# Mutating a nanobody against DsrE

The target is the sulfur reduction protein DsrE from the Asgard group.

Target sequence, possibly one domain: MEMERVLIIFRKGPYGHINSLEGIRIAQGLLVLDVEADAVFIDDGVFNLVKDQNPTGIGHHSVMGALEAMHRYDIPIFACKQSMQKRGLTIEDIDPALEVKVISLEELSDLLLQAEATIAL

Starting nanobody, numbered sequentially: QVQLVESGGGLVQAGGSLRLSCAASGFTGSILIMAWYRQAPGKEREWVAAILPRSGYIKYADSVKGRFTISRDNAKNTVYLQMNSLKPEDTAVYYCYVLSSSDYWGQGTQVTVSA

Predicted complex (target, then binder):
């Protein structure tokens, strides 16, 4: 019996940080319900994945901690390649500890087709 | 203040039905998950049914699938659990659960199913 999968779509950057934290909280809650979750970051959402490079400044540190927890619970983290390219981001900008998979639009379509439900933030 | 008020529990014979209600009030943040859990004597609390209001996604535990139905009334922030074809194994305290800015639990309502 295959586990049900839910795709959580993060469209807003760190300045909409409450929405990103809500999505992460949903993903963690789904695991308690024995539901697999995938997290995909598109559009401005890709900015949530950028390393915090200022050790003395305030960044999106609370979002990064939640992302690390999500990764530790084996929730896959995806980033849309086209969204990154449009925003001048490369894999070098992404926190390597998160093991983010950069995916094509075709791969994103596959995630959508496999999902039992989608939650767009 | 956040309040979760359960009702509808009671004593019923096997094969019977009960409908639980949970009225949710006082939330300032989004309601992310609404669920029913149950705890039988000497056992751990386990989830029974859940609904994600934003997407309408619903999941049931295998033990209740086909017998229980979760639903909600958006206008009243009320979640229901219709329990049909009840078995003695369904005897437990049933708790309403809401995930929002934090985890919130109701006080529980007793369901007892006699043979």
């Amino acid at each position: 019996m295959e586990m049900e999968r839910v795709l959580i779509i993060f469209r807003k950057g760190p300045y909409g940080h409450i929405n990103s934290l809500e999505g992460i909280r949903i993903a963690q809650g789904l695991l308690v319900l024995d539901v697999e979750a995938d997290a995909v970051f598109i559009d401005d959402g890709v900015f949530n994945l950028v390393k915090d490079q200022n050790p003395t400044g305030i960044g999106h540190h609370s979002v990064m901690g939640a992302l690390e927890a999500m990764h530790r619970y084996d929730i896959p983290i995806f980033a849309c390649k086209q969204s990154m390219q449009k925003r001048g981001l490369t894999i070098e900008d992404i926190d390597p500890a998160l093991e983010v998979k950069v995916i094509s639009l075709e791969e994103l379509s596959d995630l959508l087709l496999q999902a039992e439900a989608t939650i767009a933030l | 203040q956040v309040q979760l008020v359960e009702s509808g529990g009671g004593l019923v014979q096997a094969g019977g039905s009960l409908r639980l209600s949970c009225a949710a009030s006082g939330f300032t943040g989004s309601i992310l998950i609404m669920a029913w859990y149950r705890q039988a004597p000497g056992k751990e609390r386990e989830w029974v049914a859940a609904i994600l209001p934003r997407s309408g996604y619903i999941k049931y535990a295998d033990s209740v699938k086909g017998r229980f139905t979760i639903s909600r009334d958006n206008a009243k922030n009320t979640v229901y659990l219709q329990m049909n074809s009840l078995k003695p194994e369904d005897t437990a305290v049933y708790y309403c659960y809401v995930l929002s800015s934090s985890d919130y639990w109701g006080q529980g309502t007793q369901v007892t199913v006699s043979a």

All structures and binding outcomes here come from computer predictions, not measurements.

## Met99 and Thr100

Problem: What do methionine in place of Leu99 and threonine in place of Ser100 do in the nanobody's CDR3 loop?

Solution: The candidate is predicted to bind far better and becomes the template for further mutations. Position 99 still rests against target Arg25, and the backbone at 100 still hydrogen-bonds to it. That arginine gains a backbone hydrogen bond from binder Ser102 and a salt bridge from binder Asp103, suggesting that the pair settles the loop around its positive charge.

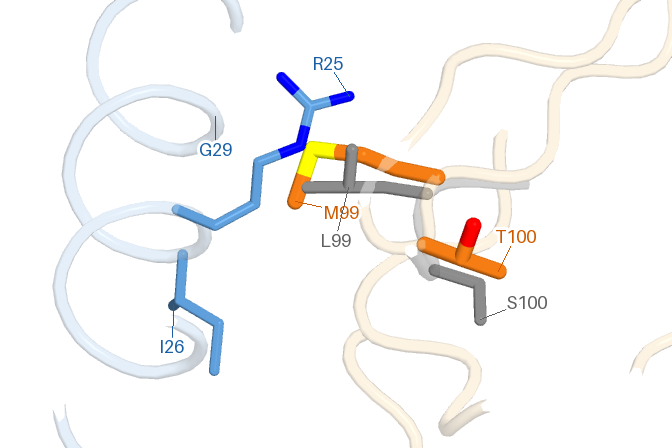
Methionine in place of Leu99 and threonine in place of Ser100, old side chains gray and new orange, with target Arg25, Ile26 and Gly29 in blue. Throughout, dashed lines are the polar contacts of just the one model drawn; a bond that most other predictions lack is treated as absent in the text.

## Ala57, Leu99 and Gly102

Problem: How does the template respond to alanine in place of Tyr57, leucine in place of Met99 and glycine in place of Ser102?

Solution: It ranks far worse, with no reliable placement on the target. In CDR2, Tyr57 had hydrogen-bonded to target Glu4 and covered target Val6, Leu30, Val35 and Ala117. Alanine is too small for either role, though the CDR3 mutations may also matter.

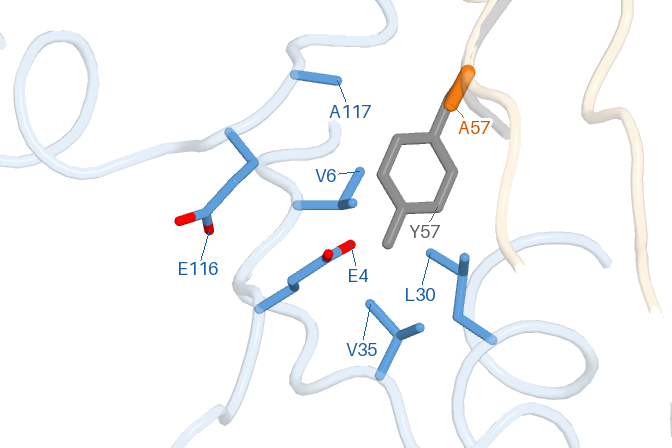
Alanine in place of Tyr57, overlaid on the template's pose near target Glu4, Val6 and Val35.

## Gln57 and Thr101

Problem: What about glutamine in place of Tyr57 and threonine in place of Ser101?

Solution: This is a poorer predicted binder. Glutamine touches target Met3 and Ala117 but gives up tyrosine's hydrogen bond and most of its nonpolar contacts. Its neighbors also reach Met3, apparently without compensating. Position 101 only grazes target Arg25 either way.

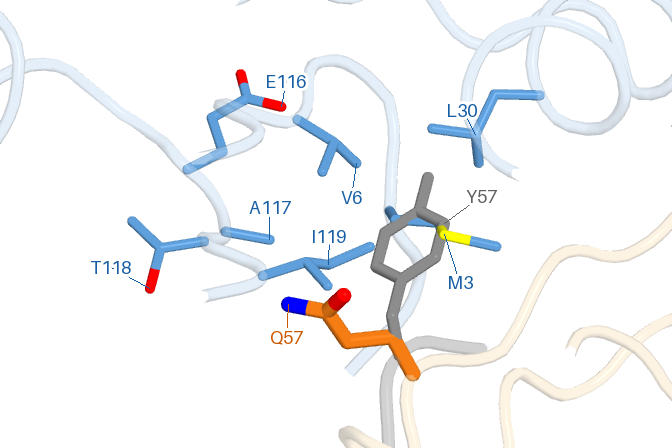
Glutamine in place of Tyr57, with target Met3, Val6 and Ala117.

## Ala55 and Pro102

Problem: How do alanine in place of Ser55 and proline in place of Ser102 fare?

Solution: The calculation disfavors them. Position 55 stays marginal, while 102 loses its backbone hydrogen bond to target Arg25, perhaps because proline restricts the loop's shape. Binder Ser30 also loses a hydrogen bond to target Glu22.

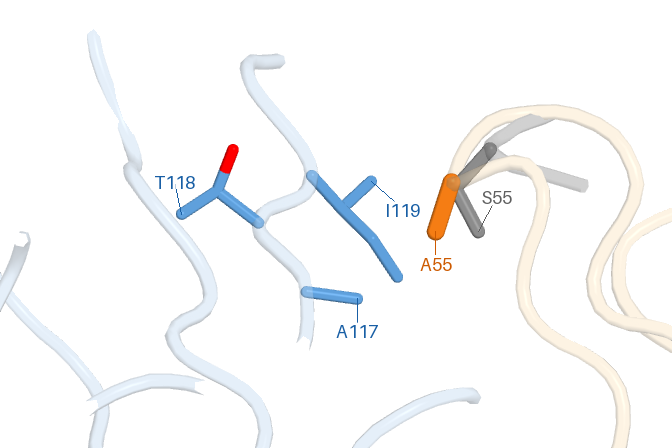
Alanine in place of Ser55, beside target Ala117, Thr118 and Ile119.

## Leu57 and His102

Problem: What follows from leucine in place of Tyr57 and histidine in place of Ser102?

Solution: Predicted binding is far worse, and no dependable complex emerges. Leucine is hydrophobic but lacks tyrosine's broad ring and hydroxyl, while histidine might disturb the loop around target Arg25. Either could be responsible.

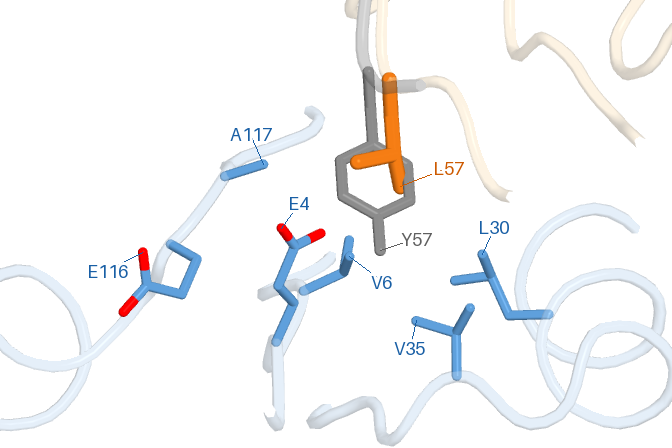
Leucine in place of Tyr57, near target Glu4, Leu30 and Val35.

## Glu54 and Trp103

Problem: What happens with glutamate in place of Arg54 and tryptophan in place of Asp103?

Solution: The candidate ranks far worse and cannot be placed with confidence. Both original residues formed salt bridges, Arg54 with target Glu22 and Asp103 with target Arg25. Reversing one charge and removing the other plausibly undoes both.

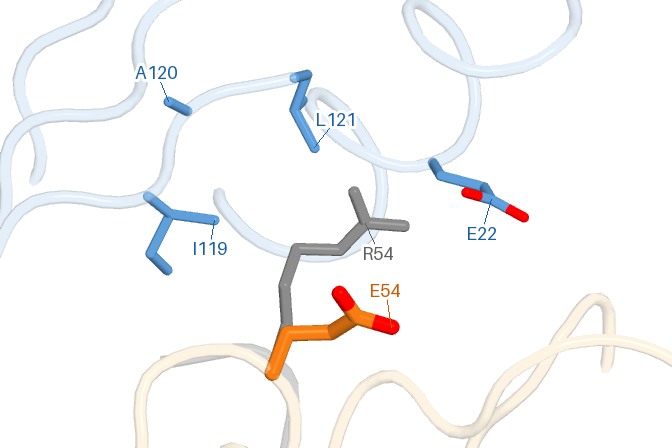
Glutamate in place of Arg54, overlaid on the template's pose near target Glu22 and Leu121.

## Gly50, Asn55 and Leu97

Problem: How do glycine in place of Ala50, asparagine in place of Ser55 and leucine in place of Tyr97 compare with the template?

Solution: They are strongly disfavored, leaving the modelled arrangement uncertain. Glycine removes the methyl group that met target Leu33 and may loosen the backbone. The other two positions hardly touched the target, so contacts explain little more.

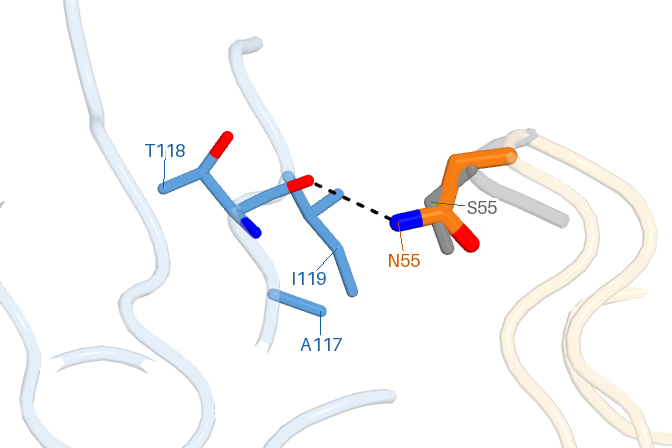
Asparagine in place of Ser55, with target Ala117, Thr118 and Ile119.

## Ile32, Trp33 and Gly101

Problem: What comes of isoleucine in place of Leu32, tryptophan in place of Ile33 and glycine in place of Ser101?

Solution: The result is a far poorer predicted binder without a settled pose. In CDR1, Leu32 lay against target Glu22, Arg25 and Ile26, and Ile33 against target Gly29. This close approach to a helix may leave little room for tryptophan, although its effect is not isolated.

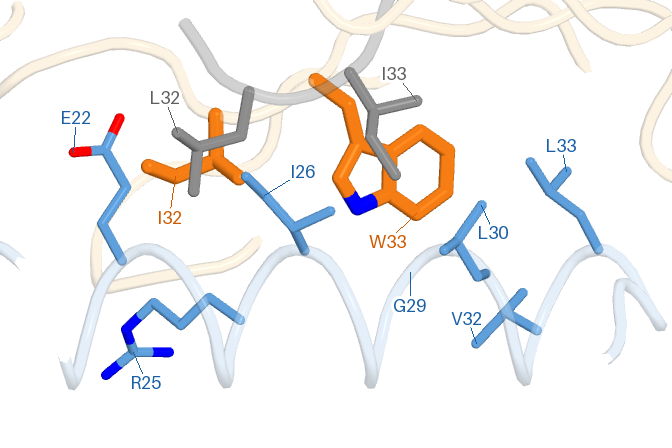
Isoleucine in place of Leu32 and tryptophan in place of Ile33, with target Glu22, Ile26 and Gly29.

## Asn55 and Lys58

Problem: What is the effect of asparagine in place of Ser55 and lysine in place of Ile58?

Solution: The candidate ranks about the same, so the template stays. Asn55 gains a hydrogen bond to the backbone of target Thr118, while binder Lys59 loses one to target Asp34, possibly an even trade. Lys58 makes no lasting contact.

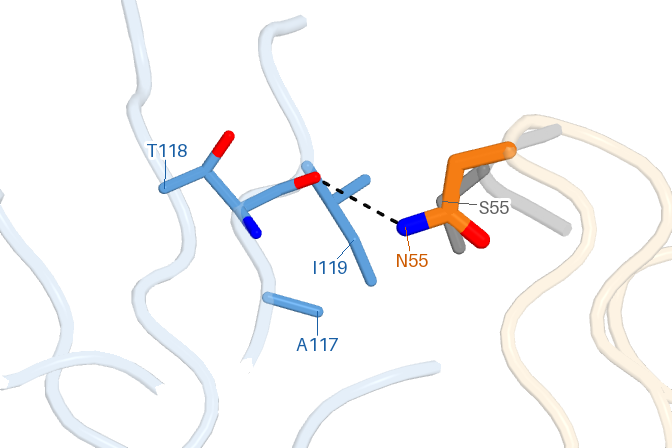
Asparagine in place of Ser55, beside target Thr118 and Ile119.

## Ile52 and Ala101

Problem: Where do isoleucine in place of Leu52 and alanine in place of Ser101 lead?

Solution: This candidate is predicted to bind better and becomes the template. Ile52 keeps the CDR2 contact with target Leu30 and adds target Ile119, spanning nonpolar residues on a helix and a strand. Ala101 turns a glancing contact with target Arg25 into a backbone hydrogen bond. Either gain may outweigh the lost bond between binder Lys59 and target Asp34.

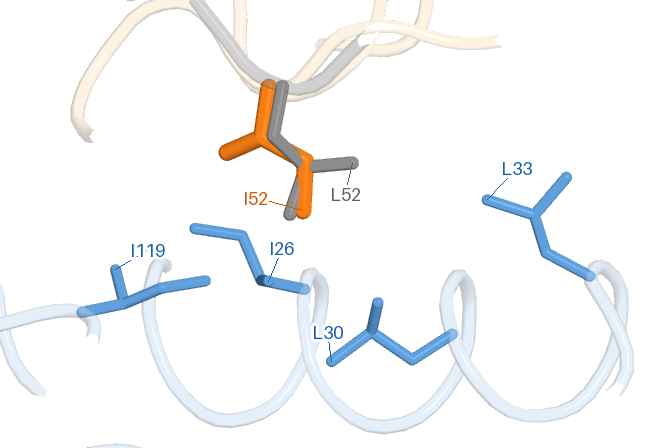
Isoleucine in place of Leu52, with target Leu30 and Ile119.

## Thr33 and Asp99

Problem: How does this template take threonine in place of Ile33 and aspartate in place of Met99?

Solution: It ranks far worse, with no trustworthy pose. Aspartate might seem a natural partner for target Arg25, but methionine was packing against that residue, as Ile33 was against target Gly29. Both mutations remove nonpolar surface that the helix probably needs.

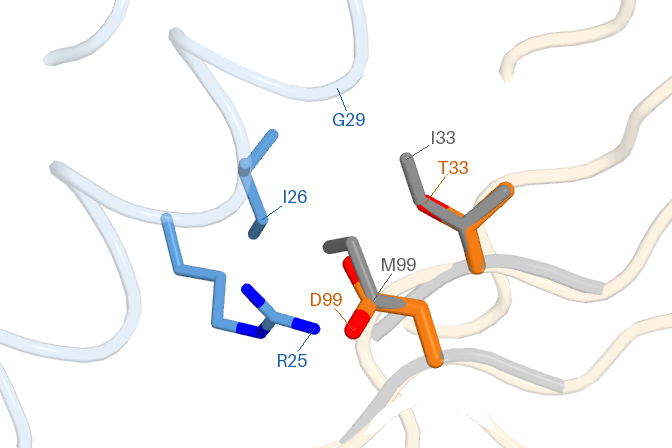
Threonine in place of Ile33 and aspartate in place of Met99, overlaid on the template's pose near target Arg25 and Gly29.

## Ala30 and Ala32

Problem: What do alanine in place of Ser30 and alanine in place of Leu32 do?

Solution: They make a far poorer predicted binder. Ala30 still touches target Glu22 but loses the hydrogen bond, and Ala32 no longer reaches that glutamate. New contacts elsewhere, including a salt bridge from binder Lys59 to target Glu4, apparently cannot make up for this.

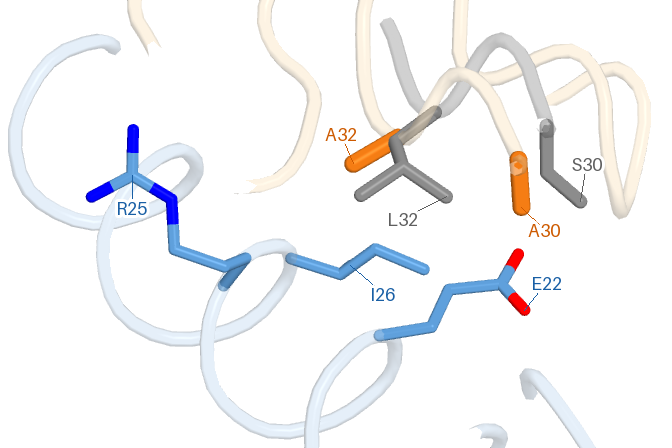
Alanine in place of both Ser30 and Leu32, with target Glu22, Arg25 and Ile26.

## Leu57 and Arg102

Problem: How about leucine in place of Tyr57 with arginine in place of Ser102?

Solution: The calculation strongly disfavors the pair. Leucine only skims the patch tyrosine covered and cannot replace its hydrogen bond to target Glu4, which now pairs with binder Lys59. Arg102 loses the backbone bond to target Arg25 and may also repel it.

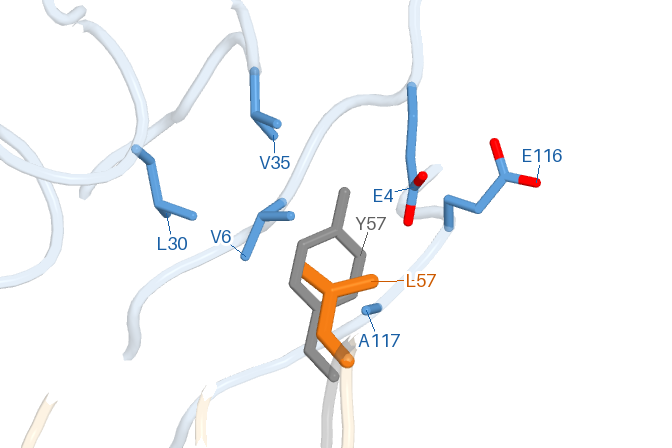
Leucine in place of Tyr57, near target Glu4, Val6 and Ala117.

## Met57 and Arg59

Problem: What changes with methionine in place of Tyr57 and arginine in place of Lys59?

Solution: The candidate is predicted to bind far worse. Methionine retains target Val6 and Ala117 but loses target Glu4, Leu30 and Val35. Arginine meets Val35 just as lysine did, making the missing tyrosine the likelier cause.

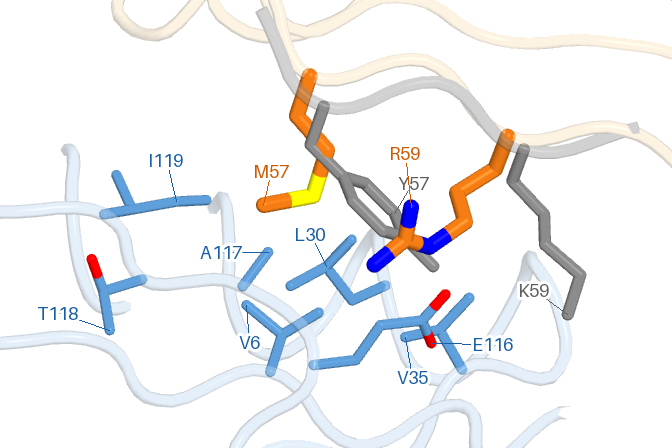
Methionine in place of Tyr57 and arginine in place of Lys59, with target Val6, Val35 and Ala117.

## Val32 and Glu100

Problem: How do valine in place of Leu32 and glutamate in place of Thr100 rank?

Solution: They rank far worse, and the model finds no convincing complex. Valine may be too short for leucine's role on the target helix. Thr100 bonded to target Arg25 through its backbone, so an acidic side chain there need not point toward the charge.

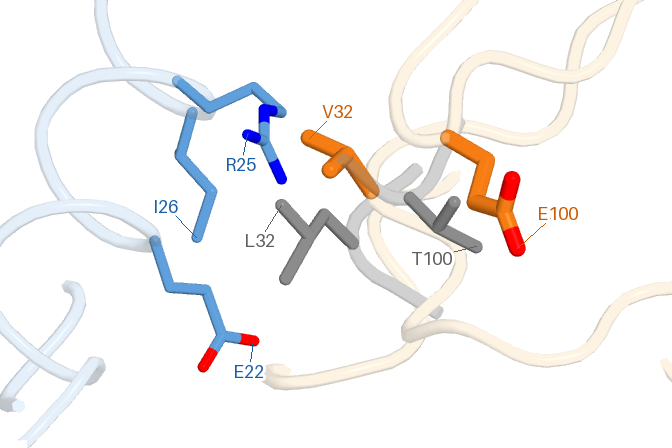
Valine in place of Leu32 and glutamate in place of Thr100, with target Glu22, Arg25 and Ile26.

## Trp33 and Tyr99

Problem: What results from tryptophan in place of Ile33 and tyrosine in place of Met99?

Solution: Predicted binding is far worse, with the nanobody's position unresolved. The original side chains fitted against target Gly29 and Arg25, respectively, where large, rigid rings could crowd the helix.

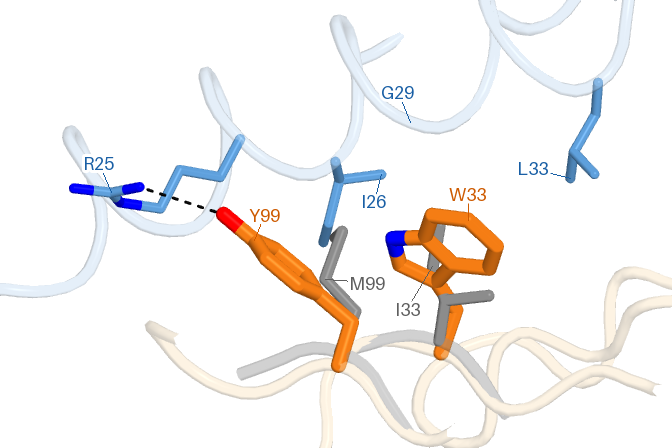
Tryptophan in place of Ile33 and tyrosine in place of Met99, near target Arg25 and Gly29.

## Val52, Ile54 and His59

Problem: What happens with valine in place of Ile52, isoleucine in place of Arg54 and histidine in place of Lys59?

Solution: The calculation favors this candidate, which becomes the template. His59 keeps target Val35, adds target Glu4 and Leu33, and hydrogen-bonds to the latter's backbone. Val52 trades target Leu30 for Ile26 while retaining target Ile119. Ile54 gives up the salt bridge to target Glu22 and makes only faint contacts. Histidine's fit is a plausible explanation, but the three mutations are not separated.

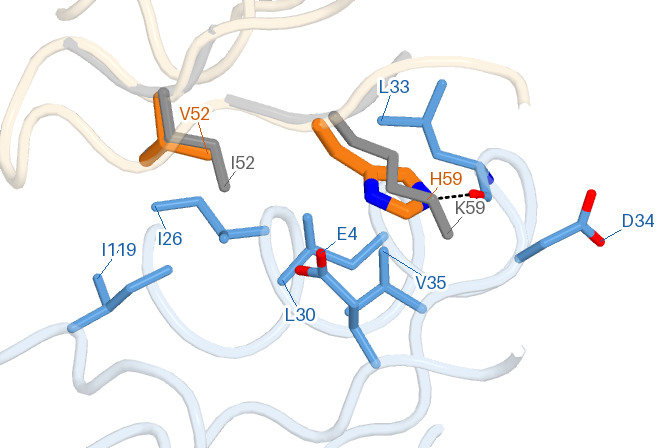
Histidine in place of Lys59 and valine in place of Ile52, with target Glu4, Ile26, Leu33 and Ile119.

## Ile52, Arg54 and Leu99

Problem: How do isoleucine in place of Val52, arginine in place of Ile54 and leucine in place of Met99 fare?

Solution: The candidate ranks worse. Ile52 regains target Leu30 and Arg54 its salt bridge, but binder Ser102 and Asp103 lose their bonds to target Arg25. The starting nanobody also had Leu99 and lacked those bonds, hinting that methionine supports the loop's arrangement.

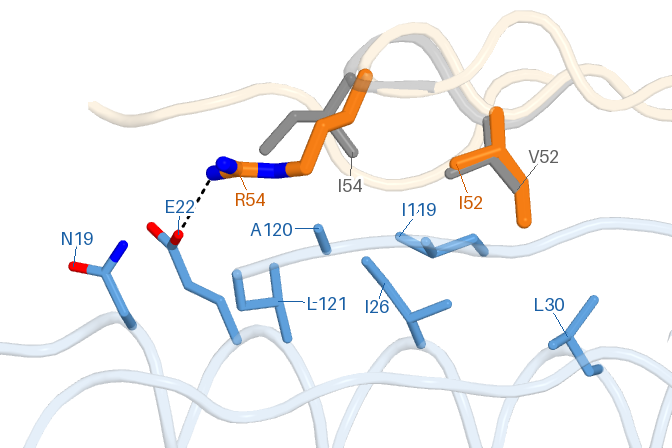
Isoleucine in place of Val52 and arginine in place of Ile54, with target Glu22, Leu30 and Leu121.

## Met97 and Val103

Problem: What about methionine in place of Tyr97 and valine in place of Asp103?

Solution: This is a poorer predicted binder. Valine cannot form the salt bridge to target Arg25, and binder Ser102 loses its bond there too. Position 97 had little contact to lose, so the missing charge seems the likelier cause.

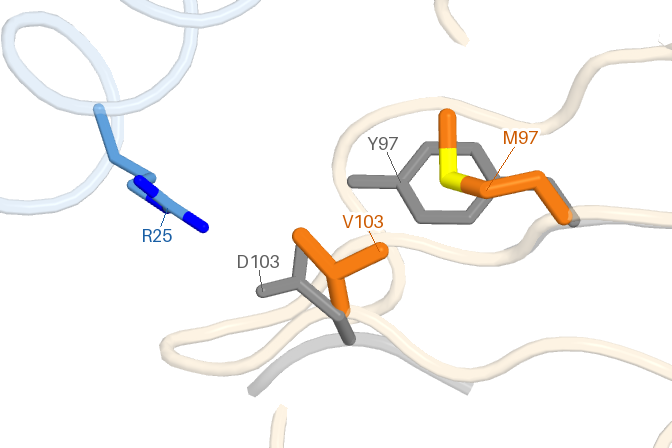
Methionine in place of Tyr97 and valine in place of Asp103, with target Arg25.

## What DsrE wants from a binder

The best design carries Val52, Ile54, His59, Met99, Thr100 and Ala101. It is predicted to bind far better than the starting nanobody, with a confidently modelled interface.

Final sequence: QVQLVESGGGLVQAGGSLRLSCAASGFTGSILIMAWYRQAPGKEREWVAAIVPISGYIHYADSVKGRFTISRDNAKNTVYLQMNSLKPEDTAVYYCYVMTASDYWGQGTQVTVSA

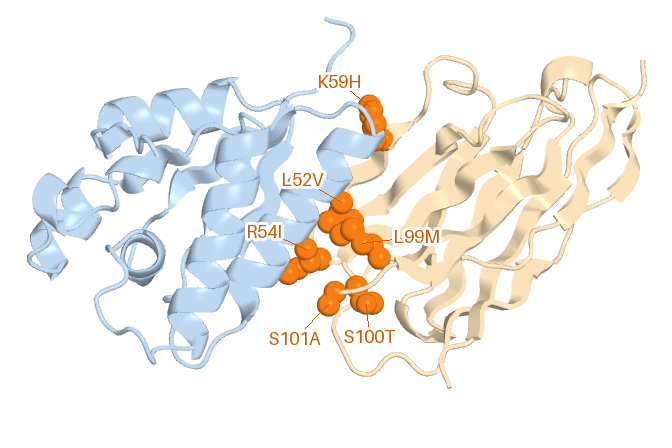
The final complex, with the target pale blue, the binder pale orange and the mutated side chains as orange spheres.

The predictions favor a CDR3 that surrounds target Arg25, with flexible Met99 against it, backbone hydrogen bonds from positions 100 to 102, and a negative charge at 103. Along the same target helix, they favor a hydrogen-bonding serine at binder position 30 and medium-sized aliphatic side chains at 32 and 33.

In CDR2, they favor Tyr57, whose ring covers a nonpolar patch while it hydrogen-bonds to target Glu4. Every candidate replacing it ranks lower, though each carries other mutations too. A branched hydrophobic residue at 52 reaches target Ile119, while binder Trp47, Ala50 and His59 gather around target Leu33. The salt bridge from position 54 appears dispensable.

The calculation disfavors combinations that shrink binder Leu32, put aromatic rings or small polar residues at 33 and 99, replace Ser102 or remove the charge of Asp103. Candidates adding acidic residues near target Arg25 also rank far worse, suggesting that opposite charge helps only where the loop can position it.